Side-chain swaps in a nanobody against a Sphingobacterium DUF4124 protein

The starting design is a 118-residue nanobody that sets all three of its binding loops against a DUF4124 domain-containing protein from an unclassified Sphingobacterium. All structures and binding effects described here come from computation, not measurement.

Target sequence, possibly one domain of the protein: MMVLALVIGVATMSFKMASSSQVFHYTDTADPGNFANPANWEPGGVTGGCTPGETYPCEITVEDQQDLITQLDGKDNEDVLIMADNTRD

Starting binder: QVQLVEYGGGSVQAGGYLRLSCVASGSTFRLYAMGWYRQAPGKERELVASITKLGSTDYADSVKGRFTISRDNAKNTVYLQMNSLKPEDTAVYYCAASLRRSGDFDYWGQGTQVTVSS

Folding the sequences together gives this model.
Amino acid sequence: MMVLALVIGVATMSFKMASSSQVFHYTDTADPGNFANPANWEPGGVTGGCTPGETYPCEITVEDQQDLITQLDGKDNEDVLIMADNTRD
Amino acid sequence: QVQLVEYGGGSVQAGGYLRLSCVASGSTFRLYAMGWYRQAPGKERELVASITKLGSTDYADSVKGRFTISRDNAKNTVYLQMNSLKPEDTAVYYCAASLRRSGDFDYWGQGTQVTVSS
Repeated sequence: MMVLALVIGVATMSFKMASSSQVFHYTDTADPGNFANPANWEPGGVTGGCTPGETYPCEITVEDQQDLITQLDGKDNEDVLIMADNTRD
Repeated sequence: QVQLVEYGGGSVQAGGYLRLSCVASGSTFRLYAMGWYRQAPGKERELVASITKLGSTDYADSVKGRFTISRDNAKNTVYLQMNSLKPEDTAVYYCAASLRRSGDFDYWGQGTQVTVSS
């Protein structure tokens, strides 16, 4: 509902104008080993959560897909590991 | 996995100061958010200070202006400078670490005793 309200552009002052955010999770499938490639990130969190590890980013919270692309642009793998909400093996 | 060892605890008189350090090993330290917790006898463990992977800090209200958390990634070490100590600061102080940007801490040291006498 909240995402649809933002897409339609209808909002109330208190609720609809609060910060919006989306979680994306890292898959390492479309372009393996390139953490900053937006194609390696899919909408939604990891079902059951992320087991902690240092190898891959796991989840990242951004405003929307365009914000994801903007934030990842120009980052190397270490930058992305630091930017991510959490990391996994 | 990450292993944490606290140093610098001890006994001081009220108004004194101590500096705690926590050395991390077995991990890539710069990927961890770090925190200091304390637990006095009969009380719940409470967050004293935290520092993110990028160096942003947060403090419990009871220690603001007196305690300073900092990190040195080259030495795999996080510090807690404790000034103007009060008897109410008496507790076991624990170092904690997390691979999350914020939220719960997953890894803990064994603790170091701080005792502040009047």

Residues are numbered sequentially along each chain, not by an antibody scheme. In the binder's CDR1, Thr28 and Tyr32 hydrogen-bond to target Glu54, Leu31 rests against target Glu54 and Leu81, and Arg30 forms a salt bridge with target Glu78. In CDR2, Lys53 and Leu54 lie against Ile82 of a target helix, and the lysine also hydrogen-bonds to the nearby backbone. In CDR3, Leu99 covers the target loop from Pro52 to Glu54, while Arg101 holds target Asp85 through both backbone and side chain.

The first variant swaps Leu99→Lys, replacing the leucine on target Pro52, Gly53 and Glu54. Carrying it, the binder forms a weaker predicted interaction than the starting design does. No reliable pose emerges, but a charged, flexible chain may be a poor cover for proline and glycine.

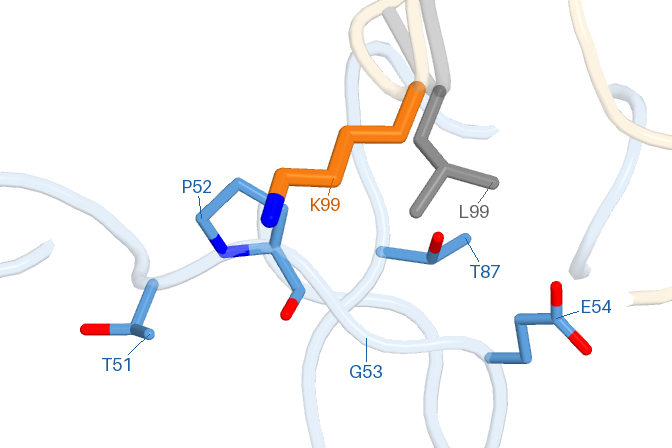
Leu99→Lys overlaid on the earlier pose near target Pro52, Gly53 and Glu54, with the old side chain gray, the new one orange and target residues blue. Only one of the repeated predictions is pictured each time, with dashes for its possible hydrogen bonds; the text follows the consensus of the predictions, so the two can differ.

Consider Leu31→Ile with Tyr32→Lys. The leucine touches target Glu54 and Leu81, and the tyrosine hydrogen-bonds to Glu54. Predicted affinity is lowered, so the starting design stays. The new contacts are uncertain, and either swap could be responsible, but adding a lysine near a glutamate is evidently no guarantee of a gain.

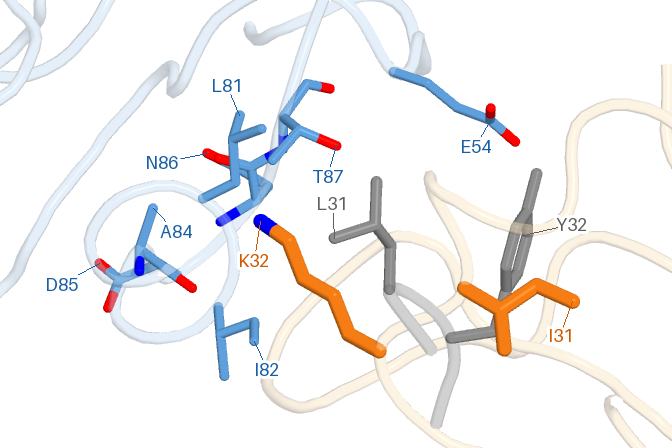
Leu31→Ile and Tyr32→Lys overlaid near target Glu54, Leu81 and Ile82.

Leu99→Ala shortens the side chain lying across target Pro52, Gly53 and Glu54. I'd call it a loser for predicted binding. The variant cannot be placed with confidence; a lone methyl group probably covers too little of the loop.

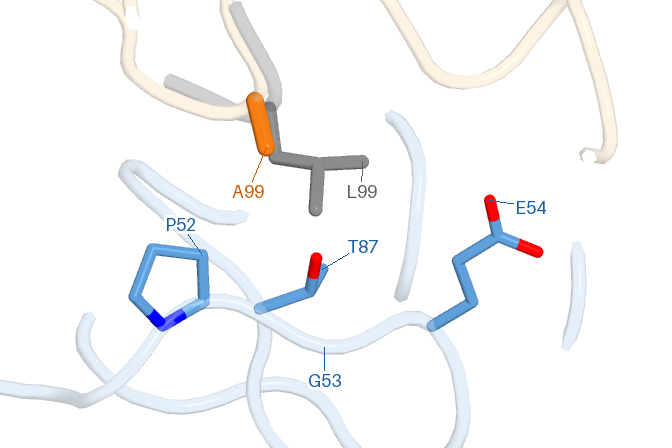
Leu99→Ala overlaid near target Pro52, Gly53 and Glu54.

Thr28→His replaces a residue that hydrogen-bonds to target Glu54 through both backbone and side chain. This variant's modelled grip is tighter than before, and it becomes the best design so far. The histidine now leans on Glu54. Elsewhere, binder Arg30 and Leu31 gain contact with target Ile82, and binder Arg100 with target Pro52, while binder Arg101 loses its backbone bond to target Asp85. The benefit may come from this wider resettling as much as from the ring itself.

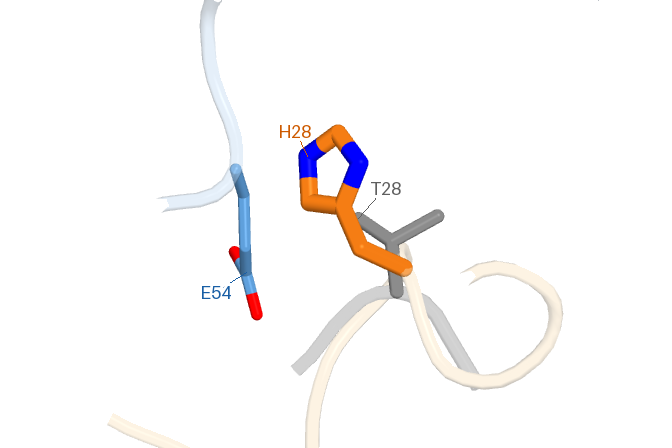
Thr28→His beside target Glu54.

With His28 carried forward, Leu31→Ile alters the binder residue nestled among target Glu54, Leu81 and Ile82. The computed interaction is far weaker than that of the best design so far, with no dependable pose. The two side chains share size and hydrophobicity, so shape is the likely issue: isoleucine branches closer to the backbone.

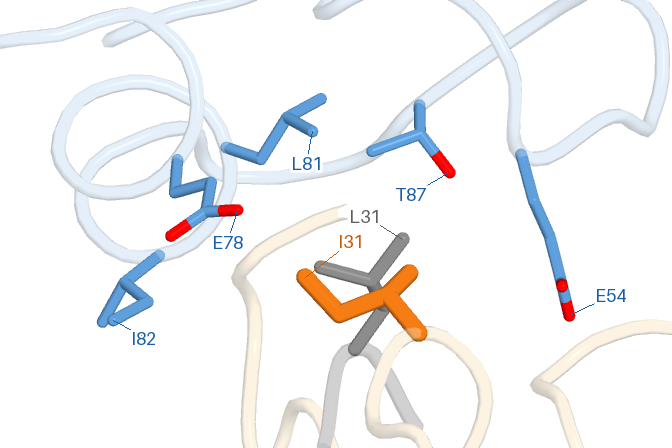
Leu31→Ile near target Glu54, Leu81 and Ile82.

Take Arg30→Gly, which removes a side chain resting on target Ile82. Expected affinity is sharply lowered, and the binder's placement becomes unclear. Arginine offers both a hydrocarbon stem for packing and a positive charge near target Glu78, and losing either could matter.

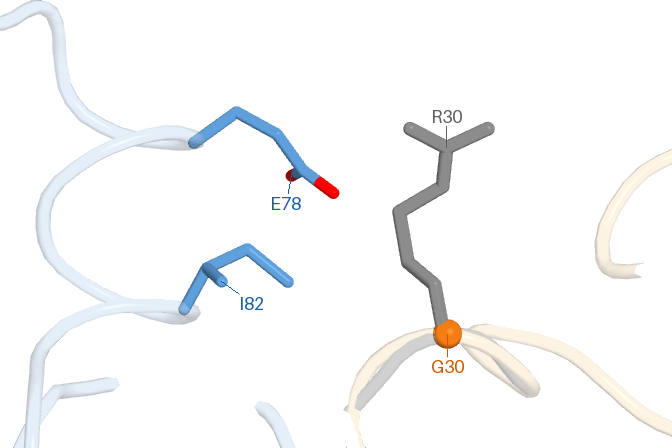
Arg30→Gly overlaid near target Glu78 and Ile82.

Arg100→Leu changes the binder residue that has come to lie against target Pro52. I'd call this a heavy loser for predicted binding. There is no trustworthy pose to explain it, though hydrophobicity alone seems unable to replace arginine's reach or charge.

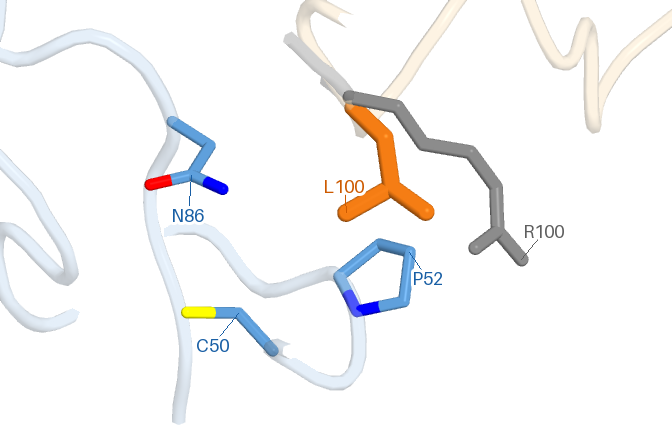
Arg100→Leu overlaid near target Cys50, Pro52 and Asn86.

The next variant pairs His28→Thr with Asp58→Asn. The histidine touches target Glu54, whereas binder Asp58 has no consistent target contact. The modelled grip is much looser than before, and the contacts are unresolved. Undoing the earlier histidine gain plausibly contributes, but an indirect effect at position 58 cannot be excluded.

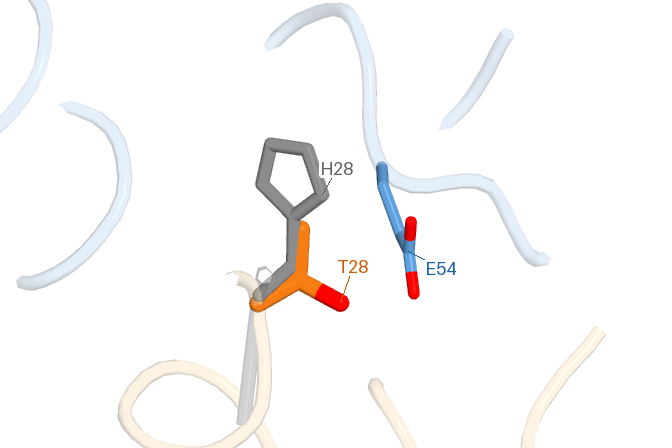
His28→Thr overlaid beside target Glu54.

Arg30→Lys and Arg100→Ile replace the arginines lying on target Ile82 and Pro52, respectively. Carrying both, the binder is predicted to interact far more weakly than the best design so far, and it finds no convincing pose. The result echoes leucine at position 100, although it cannot tell us whether lysine alone would serve at position 30.

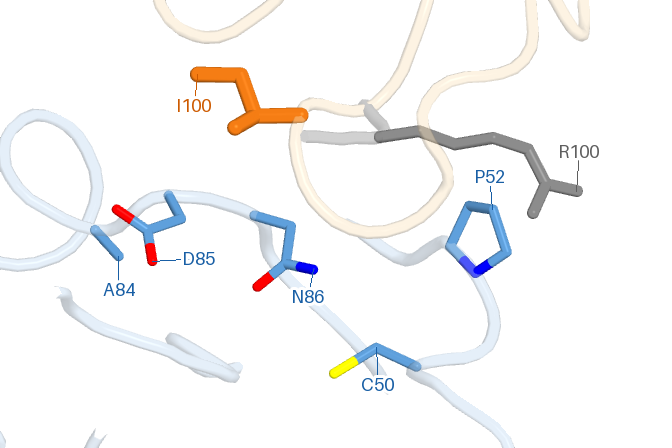
Arg100→Ile overlaid near target Cys50, Pro52 and Asn86.

Consider His28→Arg with Leu99→Tyr. The histidine meets target Glu54, and the leucine now covers target Pro52 and Gly53. Computed affinity is greatly lowered. The new contacts are uncertain; the larger side chains may crowd the same target loop, but their effects cannot be separated.

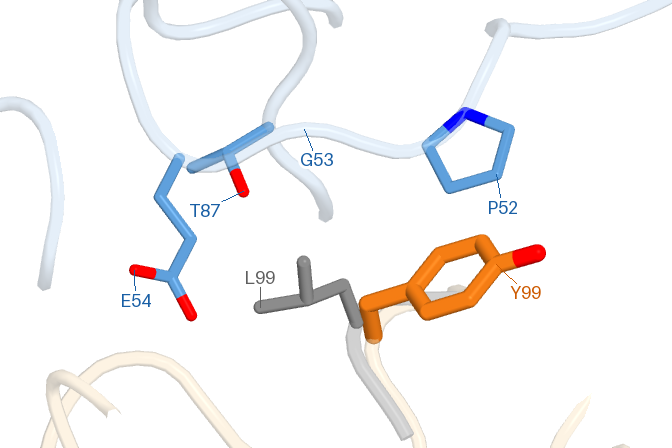
Leu99→Tyr near target Pro52, Gly53 and Glu54.

Ser27→Gly trims a CDR1 residue with no lasting contact with the target. I'd call it a winner for predicted binding, and Gly27 joins His28 in the best design so far. The glycine only grazes target Glu54, but neighbouring His28 trades its packing on that glutamate for a backbone hydrogen bond to it. Glycine allows backbone angles that other residues resist, which may help the loop present its main chain to the carboxylate.

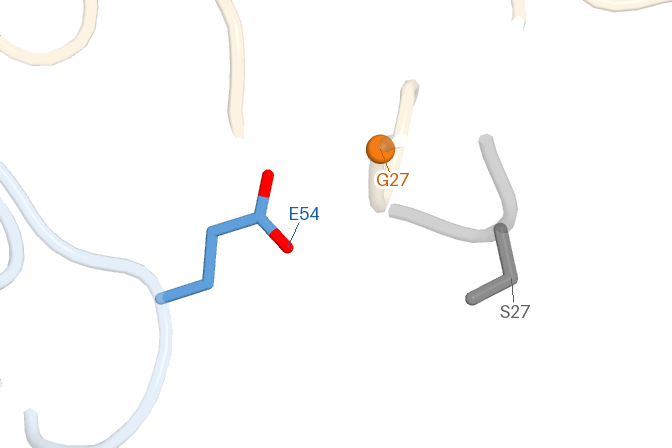
Ser27→Gly near target Glu54, with the old binder laid onto the new pose.

Leu31→Arg comes together with Lys53→Met. The leucine sits against target Glu54, Leu81 and Ile82, while the lysine touches Ile82 and hydrogen-bonds to the target backbone at Leu81, Ile82 and Ala84. The expected grip is far looser than before, with no settled pose. Both swaps are suspect: arginine brings charge to a partly hydrophobic patch, and methionine cannot donate lysine's hydrogen bonds.

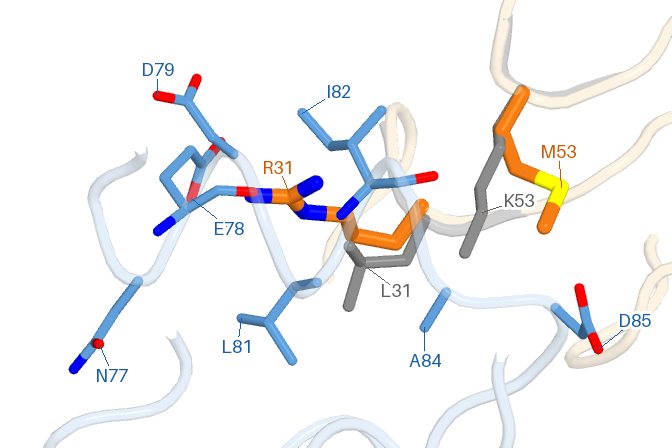
Leu31→Arg and Lys53→Met overlaid near target Leu81, Ile82 and Ala84.

Arg100→Lys and Arg101→Trp change adjacent CDR3 residues. Arg100 rests on target Pro52; Arg101 at this stage forms salt bridges with target Glu59 and Asp85 and a hydrogen bond with target Thr61. With these swaps, the predicted interaction is far weaker than that of the best design so far. Lys100 only brushes target Pro52, Asp85 and Asn86. Trp101 lies against Asp85 and makes a backbone-to-backbone hydrogen bond with it, but the salt bridges are gone. The new bond probably cannot repay the lost charge pairing and looser packing.

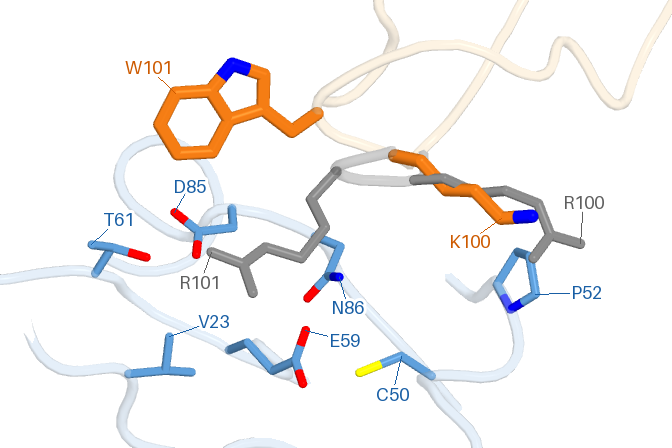
Arg100→Lys and Arg101→Trp near target Pro52, Glu59, Thr61 and Asp85.

Now take His28→Asp with Lys53→Phe. The histidine hydrogen-bonds to target Glu54 and Glu78, and the lysine to the target backbone at Leu81, Ile82 and Ala84. Modelled affinity falls steeply, leaving no reliable pose. Aspartate may be repelled by the glutamates, and phenylalanine has no side-chain donor for the backbone; either could explain the loss.

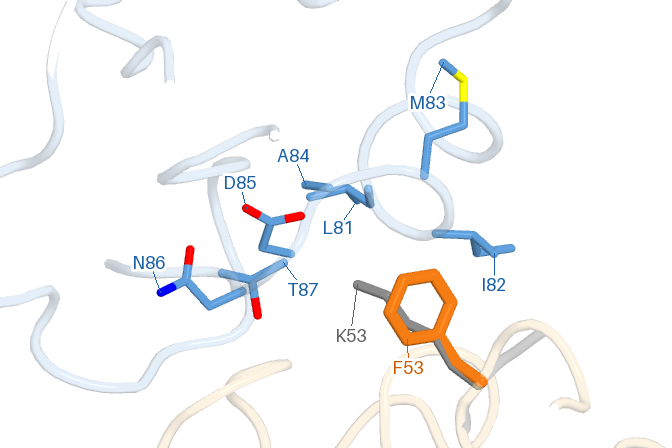
Lys53→Phe overlaid near target Leu81, Ile82 and Ala84.

Leu99→Pro returns to the binder residue covering target Pro52 and Gly53. I'd call it a loser for predicted binding, by a wide margin. Its contacts cannot be assigned with confidence, but proline has less reach than leucine and restricts the backbone, so it may both uncover the target loop and distort CDR3.

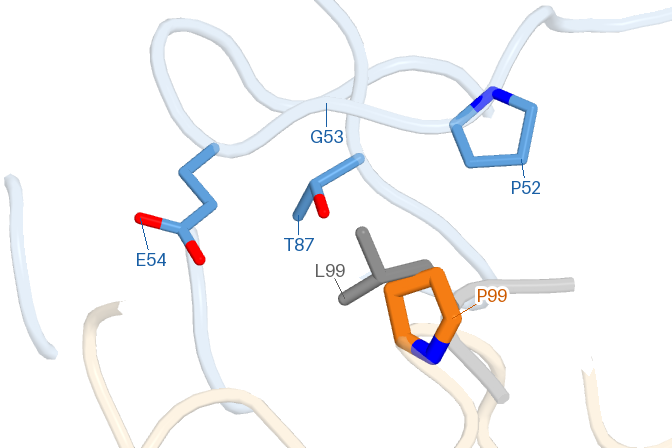
Leu99→Pro near target Pro52, Gly53 and Glu54.

Leu54→Arg is paired with Arg101→Lys. The binder's leucine touches target Ile82, and its arginine engages target Glu59, Thr61 and Asp85. The computed grip is tighter than before, and both swaps enter the best design so far. Arg54 keeps the Ile82 contact and adds hydrogen bonds to the target backbone at Ile82, Met83 and Ala84, while binder Lys53 gives up its bond to Ile82. Lys101 retains the Glu59 salt bridge and still lies against Asp85. Carbonyls exposed at the end of a helix suit a positive donor, making Arg54 a plausible contributor, but neither swap is tested alone.

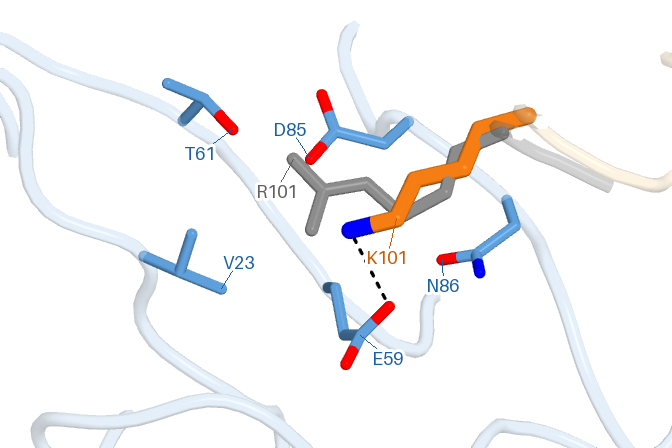
Arg101→Lys near target Glu59, Thr61 and Asp85.

Lys53→Tyr and Arg54→Ser replace the binder pair that touches target Ile82 and hydrogen-bonds to the backbone from Leu81 to Ala84. Carrying them, the binder forms a far weaker predicted interaction than the best design so far. No clear pose results; removing both long, positive donors probably leaves the end of the helix poorly engaged.

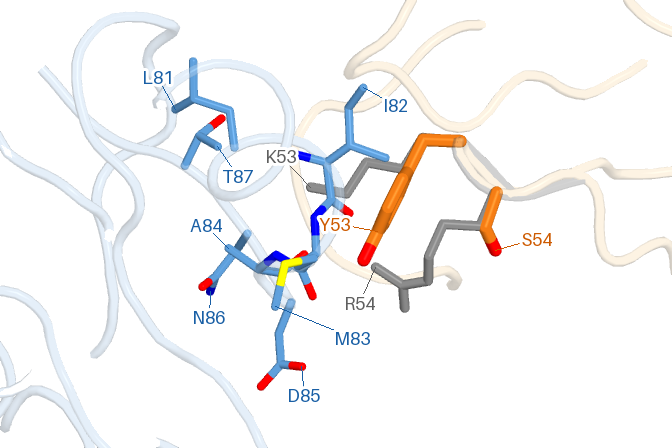
Lys53→Tyr and Arg54→Ser overlaid near target Leu81, Ile82, Met83 and Ala84.

Consider Leu99→Gly with Asp106→Trp. The leucine covers target Pro52 and Gly53, while the aspartate makes only glancing contact with Pro52. Expected affinity is much lowered, and the pose is uncertain. Loss of the leucine's packing would fit the other swaps at position 99, although the bulky tryptophan may add its own cost.

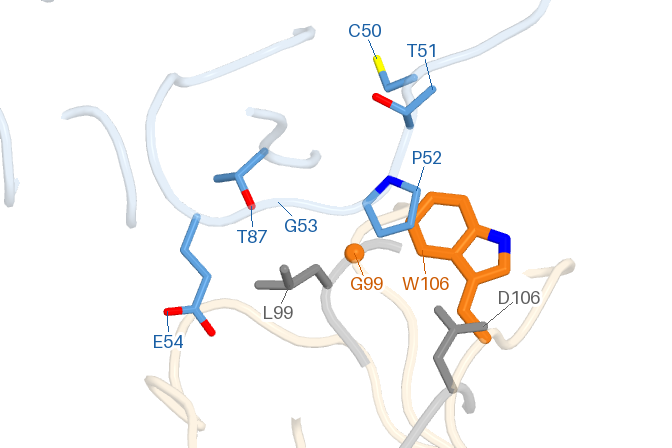
Leu99→Gly and Asp106→Trp near target Pro52, Gly53 and Glu54.

The best design overall carries Ser27→Gly, Thr28→His, Leu54→Arg and Arg101→Lys. It is predicted to bind far better than the starting design, and its interface is modelled with moderate confidence.

Final binder: QVQLVEYGGGSVQAGGYLRLSCVASGGHFRLYAMGWYRQAPGKERELVASITKRGSTDYADSVKGRFTISRDNAKNTVYLQMNSLKPEDTAVYYCAASLRKSGDFDYWGQGTQVTVSS

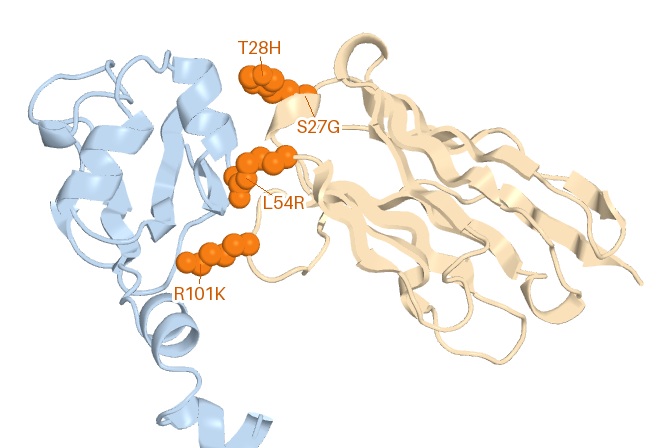
The whole final complex, with the target pale blue, the binder pale orange and the side chains that differ from the start as orange spheres.

The predictions favor a binder that brings long, positive side chains to this target's acidic groups and exposed backbone. In CDR2, Lys53 and Arg54 donate hydrogen bonds to the target stretch from Leu81 to Ala84 while resting on Ile82. Binder Arg30 pairs with target Glu78, binder Lys101 pairs with target Glu59, and binder Arg100 lies on target Pro52. Around target Glu54, the favored CDR1 arrangement is a flexible Gly27 beside His28, with Tyr32 supplying another hydrogen bond.

The predictions also favor leucine at two packing sites: binder position 31, against target Glu54 and Leu81, and binder position 99, over target Pro52 and Gly53. They argue against even isoleucine at 31, against a small, charged or rigid residue at 99, against glycine at 30 and against a purely hydrophobic side chain at 100. Removing the positive charge at binder position 53, 54 or 101, or putting an acid at 28, also looks unfavorable, though that evidence comes only from paired swaps.